Interviewer: The target is the bacterial HigA family addiction module antidote protein: MARTPIHPGEILADELEETGLSAKKLADMIDVPPNRLYQIIAGKRSMTADTALRLGQYFGMAADFWMNLQTAYELDLARQQNGKAIQRIPKRSETAEPRPAA

The starting nanobody is: EVQLVESGGGLVQPGGSLRLSCAASGFEIEYAYLSWVRQAPGKGLEWIGRITPLGTPKYNPSLESLVTISRDNSKNTLYLQMNSLRAEDTATYYCARTRRLRGSYYGISADYWGQGTTVTVSS

Here is the predicted structure of the unmutated complex.
Amino acid sequence: MARTPIHPGEILADELEETGLSAKKLADMIDVPPNRLYQIIAGKRSMTADTALRLGQYFGMAADFWMNLQTAYELDLARQQNGKAIQRIPKRSETAEPRPAA
Amino acid sequence: EVQLVESGGGLVQPGGSLRLSCAASGFEIEYAYLSWVRQAPGKGLEWIGRITPLGTPKYNPSLESLVTISRDNSKNTLYLQMNSLRAEDTATYYCARTRRLRGSYYGISADYWGQGTTVTVSS
Repeated sequence: MARTPIHPGEILADELEETGLSAKKLADMIDVPPNRLYQIIAGKRSMTADTALRLGQYFGMAADFWMNLQTAYELDLARQQNGKAIQRIPKRSETAEPRPAA
Repeated sequence: EVQLVESGGGLVQPGGSLRLSCAASGFEIEYAYLSWVRQAPGKGLEWIGRITPLGTPKYNPSLESLVTISRDNSKNTLYLQMNSLRAEDTATYYCARTRRLRGSYYGISADYWGQGTTVTVSS
């Protein structure tokens, strides 16, 4: 069975559970609509730069942390969905035909 | 290729301290859930604790006063500091990459295990 990619919202949900903080209260603290966090936690919405910056400020971490998680998730998901088709794309070195002398 | 390699085990006297290391390769530990687990001779697996990608540790309550889990993301290495060791702490100690925070390392959530390092506490 293929592994399910880890969405950044899963990591956020685990931290909220550990600390006893509700997603609604976190949304209020970082000044975003609660539904944004609910959807991220559910894996239905991407972690965006605005949200990553707000979470970074709150947790005392670089926003890059959340953005890197989102990037890893999207790449892993795309590899699972389209990996065979992508691997059939010839590498530039294997198709290295210089421009024809016209 | 993902690899986890434990080290730092050996013979230690009762009351002593020991720091175990788990060197990871093939992935960045900063973005992973990592756990320490031990198995005493003839016993089942005992969860020691874990660290989240945010660096938040959690411990088995029965071991909380004796252990500290930390990591060094720049060396891609997880650590287990153990203090006040007793004969009952004799075990093989494993690090594992788990998918989730709570309790899942016993099921399908743990996808990689180290080979283990043996700690023997004896006078």

Designer: Every structure and binding outcome here is computed, and none is measured.

Interviewer: Numbering sequentially along each chain, the first candidate changes the binder's L to S at position 54 and R to Y at position 99. What does that do to the interaction?

Designer: It is predicted to loosen it. CDR2 trades a hydrophobic side chain for a small polar one, and CDR3 loses a charge. Neither design has a reliable placement on the target, so contacts can't explain the result. The start remains the current lead.

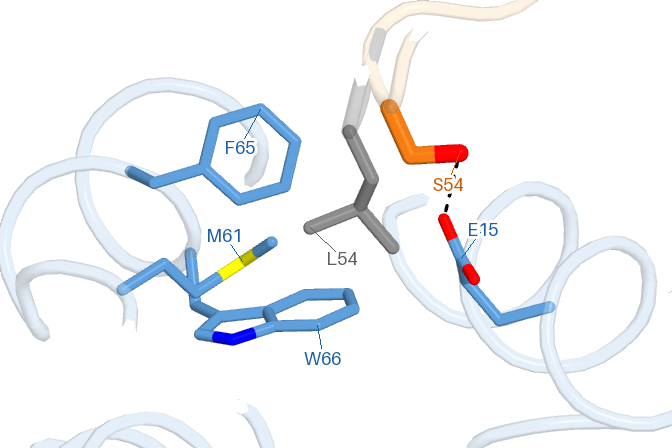
L to S at position 54, with the old side chain gray, the new one orange, and target E15, M61, F65 and W66 blue. These views use one predicted model apiece and draw its polar contacts as dashes; the text counts only contacts that most of the models share.

Interviewer: How would you describe the impact of L to E at position 54 with K to Y at position 58?

Designer: Negative, by prediction. Both mutations shift CDR2 toward negative charge, and no dependable binding arrangement emerges.

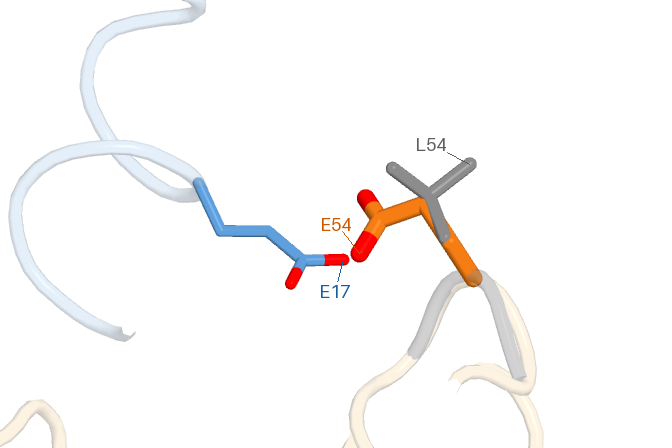
L to E at position 54 with target E17, the old binder overlaid on the new pose.

Interviewer: Suppose we take L to Y at position 54 and R to K at position 100. What happens to binding?

Designer: Predicted binding decreases. CDR2 gains an aromatic ring and CDR3 keeps its charge, but where either meets the target is unclear.

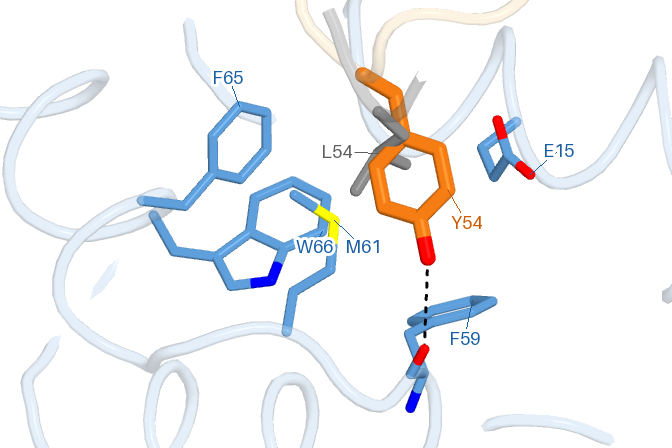
L to Y at position 54, with target E15, F59, M61, F65 and W66.

Interviewer: What do Y to K at position 31 and L to I at position 101 do to the interaction?

Designer: They loosen the modelled interaction. A flexible cation replaces a ring in CDR1, and a CDR3 side chain branches closer to the backbone. The docking stays uncertain.

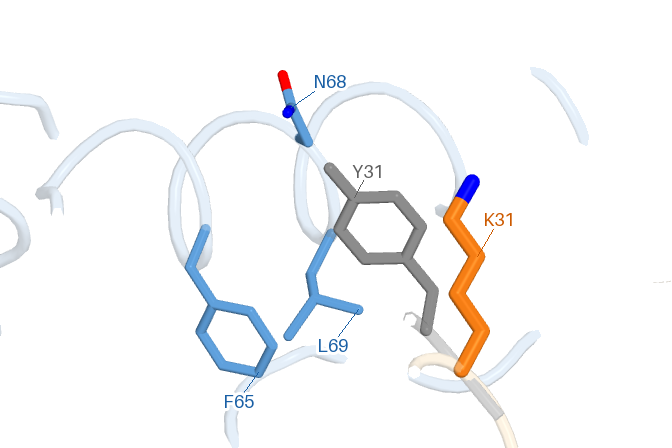
Y to K at position 31, with target F65, N68 and L69.

Interviewer: What is the impact of P to L at position 53, L to K at position 54, T to Y at position 56 and K to Y at position 58?

Designer: The prediction is unfavorable. Much of CDR2 changes at once, including a proline that restricts the backbone, and there are no trustworthy contacts to interpret.

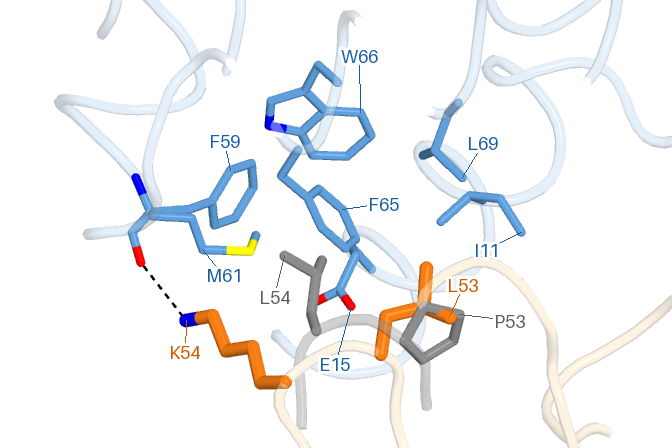
L to K at position 54 and P to L at position 53, with target residues including I11, E15 and F65.

Interviewer: What happens to binding with Y to A at position 31 and T to V at position 52?

Designer: It is expected to fall. CDR1 loses a ring and CDR2 a hydroxyl, though the cause stays open without a settled pose.

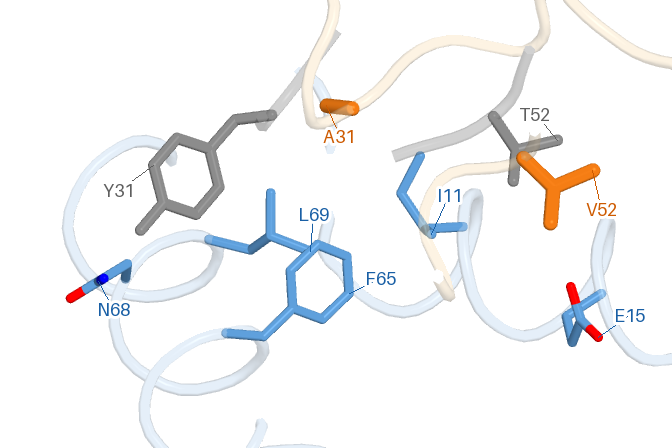
Y to A at position 31 and T to V at position 52, with target residues including E15, F65 and N68.

Interviewer: How does the interaction respond to L to H at position 54 and R to D at position 99?

Designer: It loosens in the prediction. Histidine makes CDR2 more polar and aspartate reverses a CDR3 charge, but neither can be assigned a target partner.

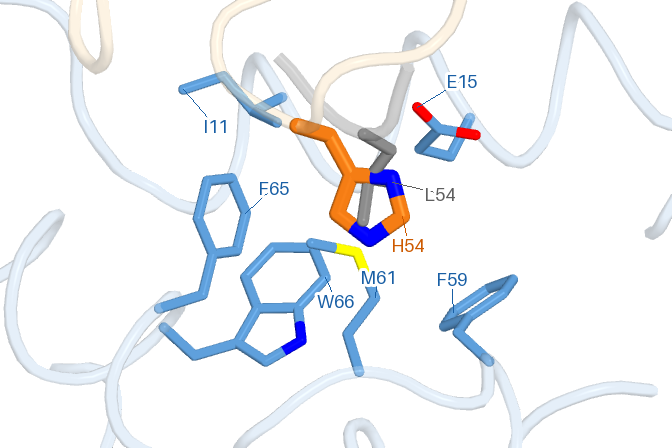
L to H at position 54, with target residues including E15, F59 and W66.

Interviewer: How would you rate Y to W at position 33, L to T at position 54, D to L at position 111 and Y to R at position 112?

Designer: Negative for predicted binding. All three loops change, and the binder's placement is still unresolved.

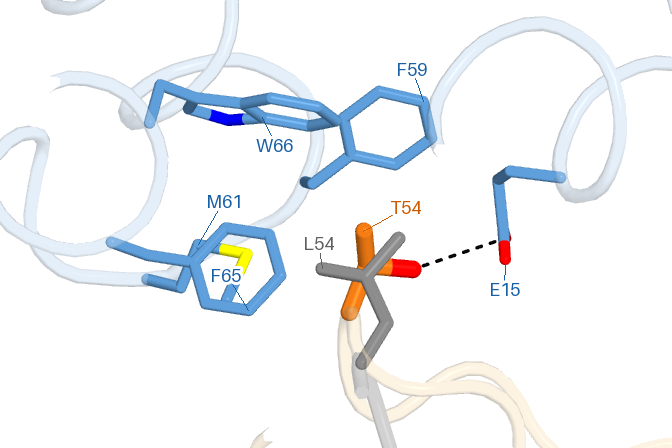
L to T at position 54, with target E15, F59, M61, F65 and W66.

Interviewer: Where does binding go with P to W at position 53 and R to A at position 100?

Designer: Down, as computed. CDR2 gains bulk while CDR3 loses a long cation, and the geometry is too doubtful to say which matters.

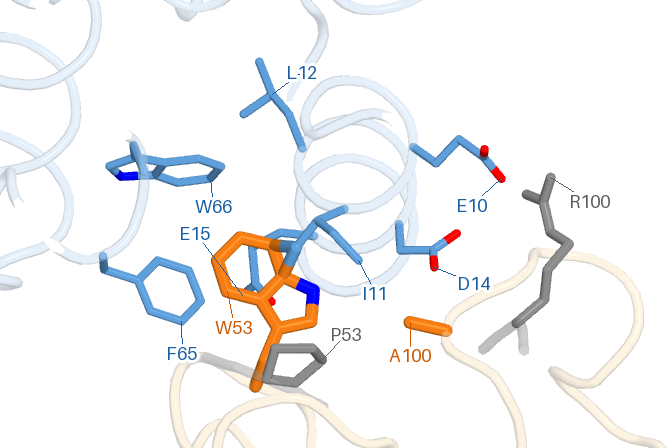
P to W at position 53 and R to A at position 100, with target residues including E10, I11 and F65.

Interviewer: What do Y to S at position 31, Y to N at position 33, R to G at position 50 and R to E at position 102 do?

Designer: They are predicted to weaken the interaction. Two rings and two positive side chains disappear, again with no credible interface to inspect.

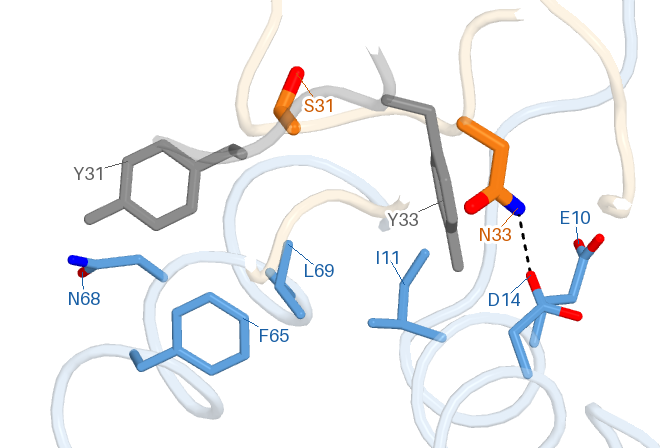
Y to N at position 33 and Y to S at position 31, with target residues including I11, D14 and N68.

Interviewer: What is the impact of Y to L at position 31 with Y to F at position 112?

Designer: Negligible, by prediction. This candidate does take a defined position, with binder L31 against target L69, while binder F112 makes no lasting contact. Leucine plausibly suits that hydrophobic neighbor, but the start stays the current lead.

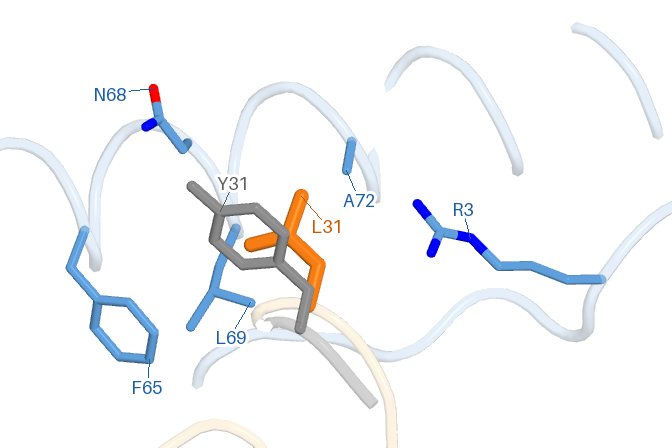
Y to L at position 31, with target R3, F65, N68, L69 and A72.

Interviewer: Take E to I at position 30, Y to L at position 31, P to L at position 53 and L to N at position 54. What happens to binding?

Designer: Modelled binding decreases. Three positions become more hydrophobic and one turns polar, with no reliable pose to account for the drop.

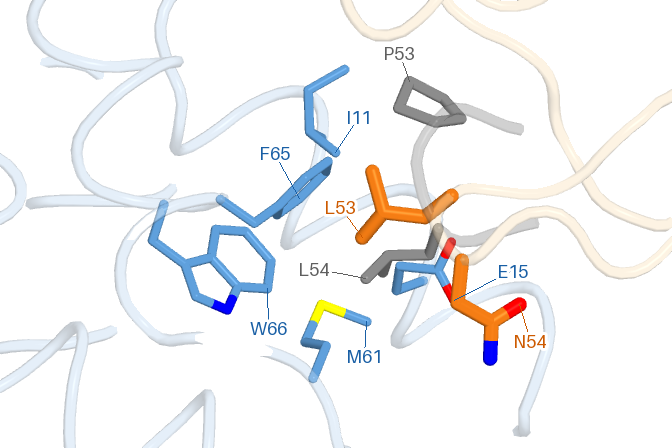
P to L at position 53 and L to N at position 54, with target I11, E15, M61, F65 and W66.

Interviewer: What do K to N at position 58 and R to S at position 99 do to the interaction?

Designer: They are predicted to tighten it. Unlike the start, this candidate docks convincingly. Binder N58 in CDR2 hydrogen-bonds to target E18, an amide donating to a carboxylate. Binder S99 has no consistent partner but might affect the shape of CDR3, so neither mutation gets sole credit. Both carry forward in the current lead.

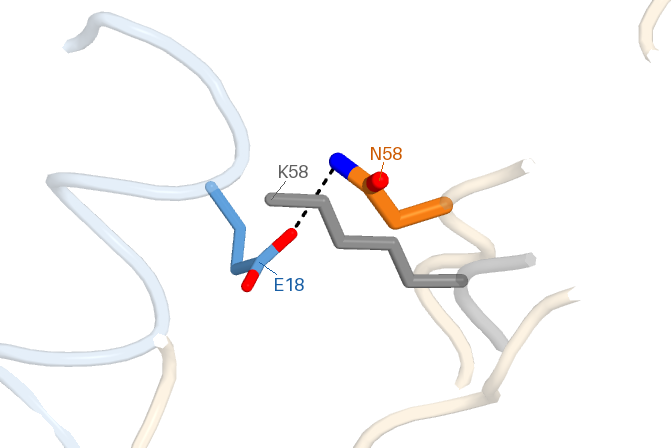
K to N at position 58, with target E18.

Interviewer: From there, how would you describe L to A at position 54 with R to G at position 102?

Designer: Strongly negative, in the prediction. In the current lead, binder L54 nestles among target E15, F59, M61, F65 and W66, and binder R102 forms a salt bridge with target E17. Alanine is probably too small for that largely hydrophobic patch, and glycine offers no charge. The candidate loses its defined pose and is dropped.

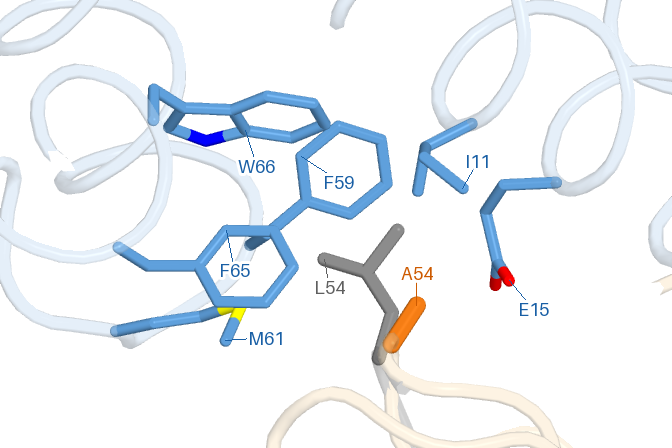
L to A at position 54, overlaid on the earlier pose, with target residues including F59, M61, F65 and W66.

Interviewer: What happens with R to K at position 50, P to I at position 53, L to V at position 54 and R to I at position 102?

Designer: Predicted binding decreases, so the current lead stands. Binder R50 and R102 pair with target E18 and E17 respectively, and binder P53 rests on target F65. With the mutations, the placement becomes uncertain. Lysine and valine keep the general chemistry but may lack the reach, and isoleucine cannot form a salt bridge.

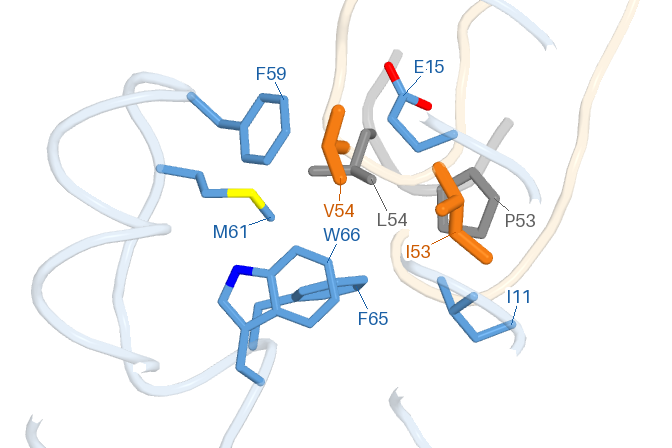
L to V at position 54 and P to I at position 53, with target residues including I11, F65 and W66.

Interviewer: What do E to I at position 30, P to L at position 53, T to L at position 98 and R to N at position 102 do?

Designer: They greatly tighten the modelled interaction. Binder E30 and P53 each touch only target F65. Their replacements keep that contact, with I30 adding target M61 and L53 adding target I11, which suggests better coverage of the hydrophobic surface. Binder L101 also comes to lie against target E10. Neither L98 nor N102 engages the target steadily, and the salt bridge to target E17 is gone. All four mutations enter the current lead, their separate effects unknown.

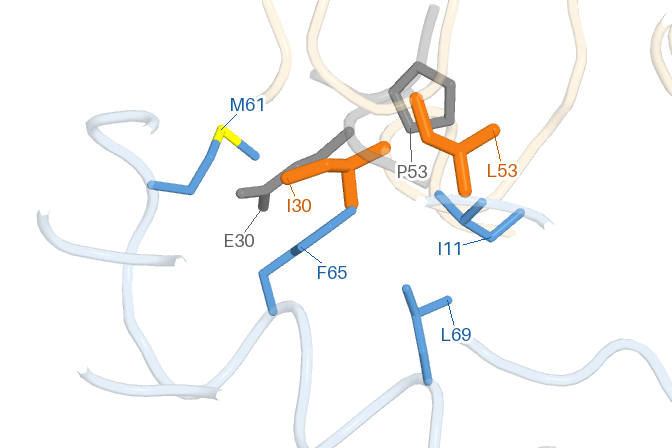
P to L at position 53 and E to I at position 30, with target I11, M61, F65 and L69.

Interviewer: What is the impact of R to K at position 50 with L to Y at position 54?

Designer: Severely negative, as predicted, and the current lead is kept. Binder R50 bridges target D14 and E18, while binder L54 occupies the aromatic patch. The candidate can't be placed reliably. Lysine may not span both acids as arginine does, and tyrosine may be too large or polar for leucine's spot.

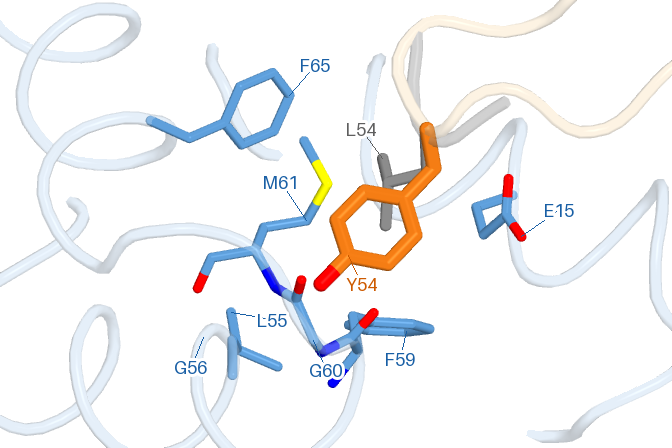
L to Y at position 54, overlaid on the earlier pose, with target residues including E15, F59, M61 and F65.

Interviewer: What happens to binding with Y to R at position 33 and T to H at position 52?

Designer: It is expected to fall sharply, so neither is retained. Binder Y33 leans on target I11, and binder T52 hydrogen-bonds to target E15 while touching E18. No clear pose survives the change. Arginine may suit the hydrophobic contact poorly, and histidine may crowd a site that fits a small hydroxyl.

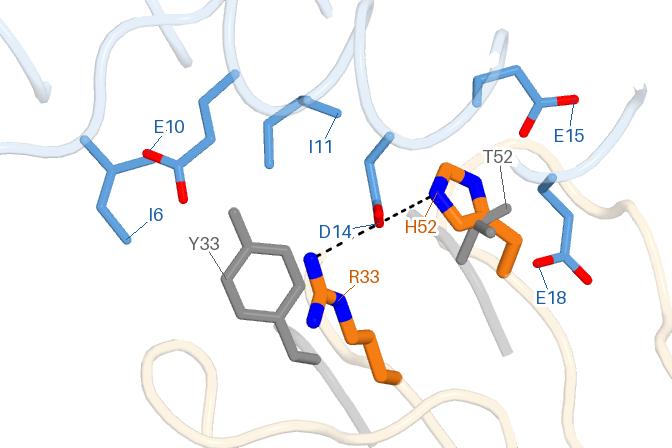
T to H at position 52 and Y to R at position 33, with target residues including I11, D14, E15 and E18.

Interviewer: What do N to R at position 102 and Y to N at position 106 do to the interaction?

Designer: They tighten it in the prediction, and both are kept. Neither old residue has a steady partner, nor does N106, but the restored R102 lies against target E10 and forms a salt bridge with D14. Binder R100 gains a hydrogen bond to the backbone of target P5 and contact with I6. In exchange, binder R50 loses its bridge to target D14, and binder N58 and L101 stop packing against target E18 and E10 respectively. CDR3 seems to settle better along the acidic helix, though either mutation could contribute.

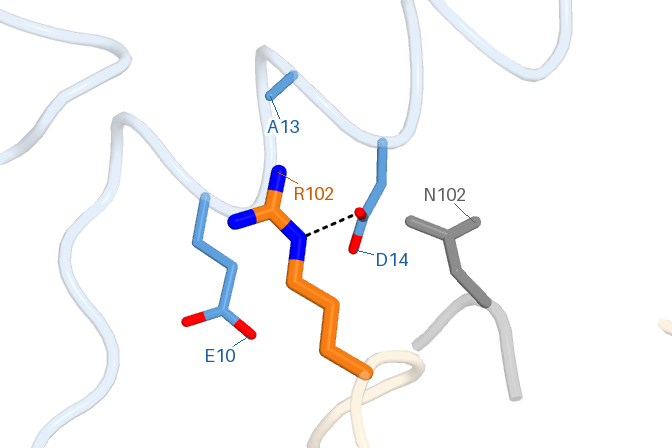
N to R at position 102 with target E10, A13 and D14, the old binder overlaid on the new pose.

Interviewer: Which design is best overall?

Designer: That last candidate, predicted to bind far better than the start: EVQLVESGGGLVQPGGSLRLSCAASGFEIIYAYLSWVRQAPGKGLEWIGRITLLGTPNYNPSLESLVTISRDNSKNTLYLQMNSLRAEDTATYYCARLSRLRGSYNGISADYWGQGTTVTVSS

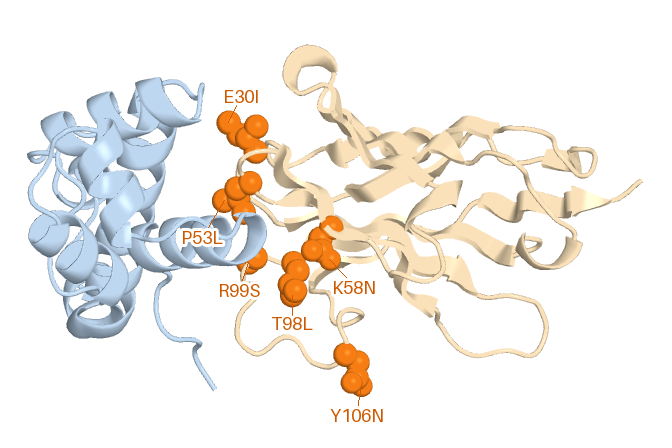
The final complex, with the target pale blue, the binder pale orange and side chains that differ from the start as orange spheres.

Interviewer: What does this target want from a binder?

Designer: The predictions favor hydrophobic side chains around target F65. Binder L54 sits among target F59, M61, F65 and W66, supported by binder L53 on target I11 and F65, and binder I30 on target M61. Tyrosines at binder positions 31 and 33 combine packing with hydrogen bonds to target N68 and D14 respectively.

Along the target's acidic helix, they favor arginines and small hydrogen-bond donors. Binder R50, R100 and R102 pair with target E18, E10 and D14 in that order. Binder T52 and T56 bond to target E15, and binder N58 to target E18.

They argue against replacing binder L54, since every candidate that does so fares worse, although always with other mutations present. With the same caution, avoid lysine at position 50, and arginine at position 33 together with histidine at position 52.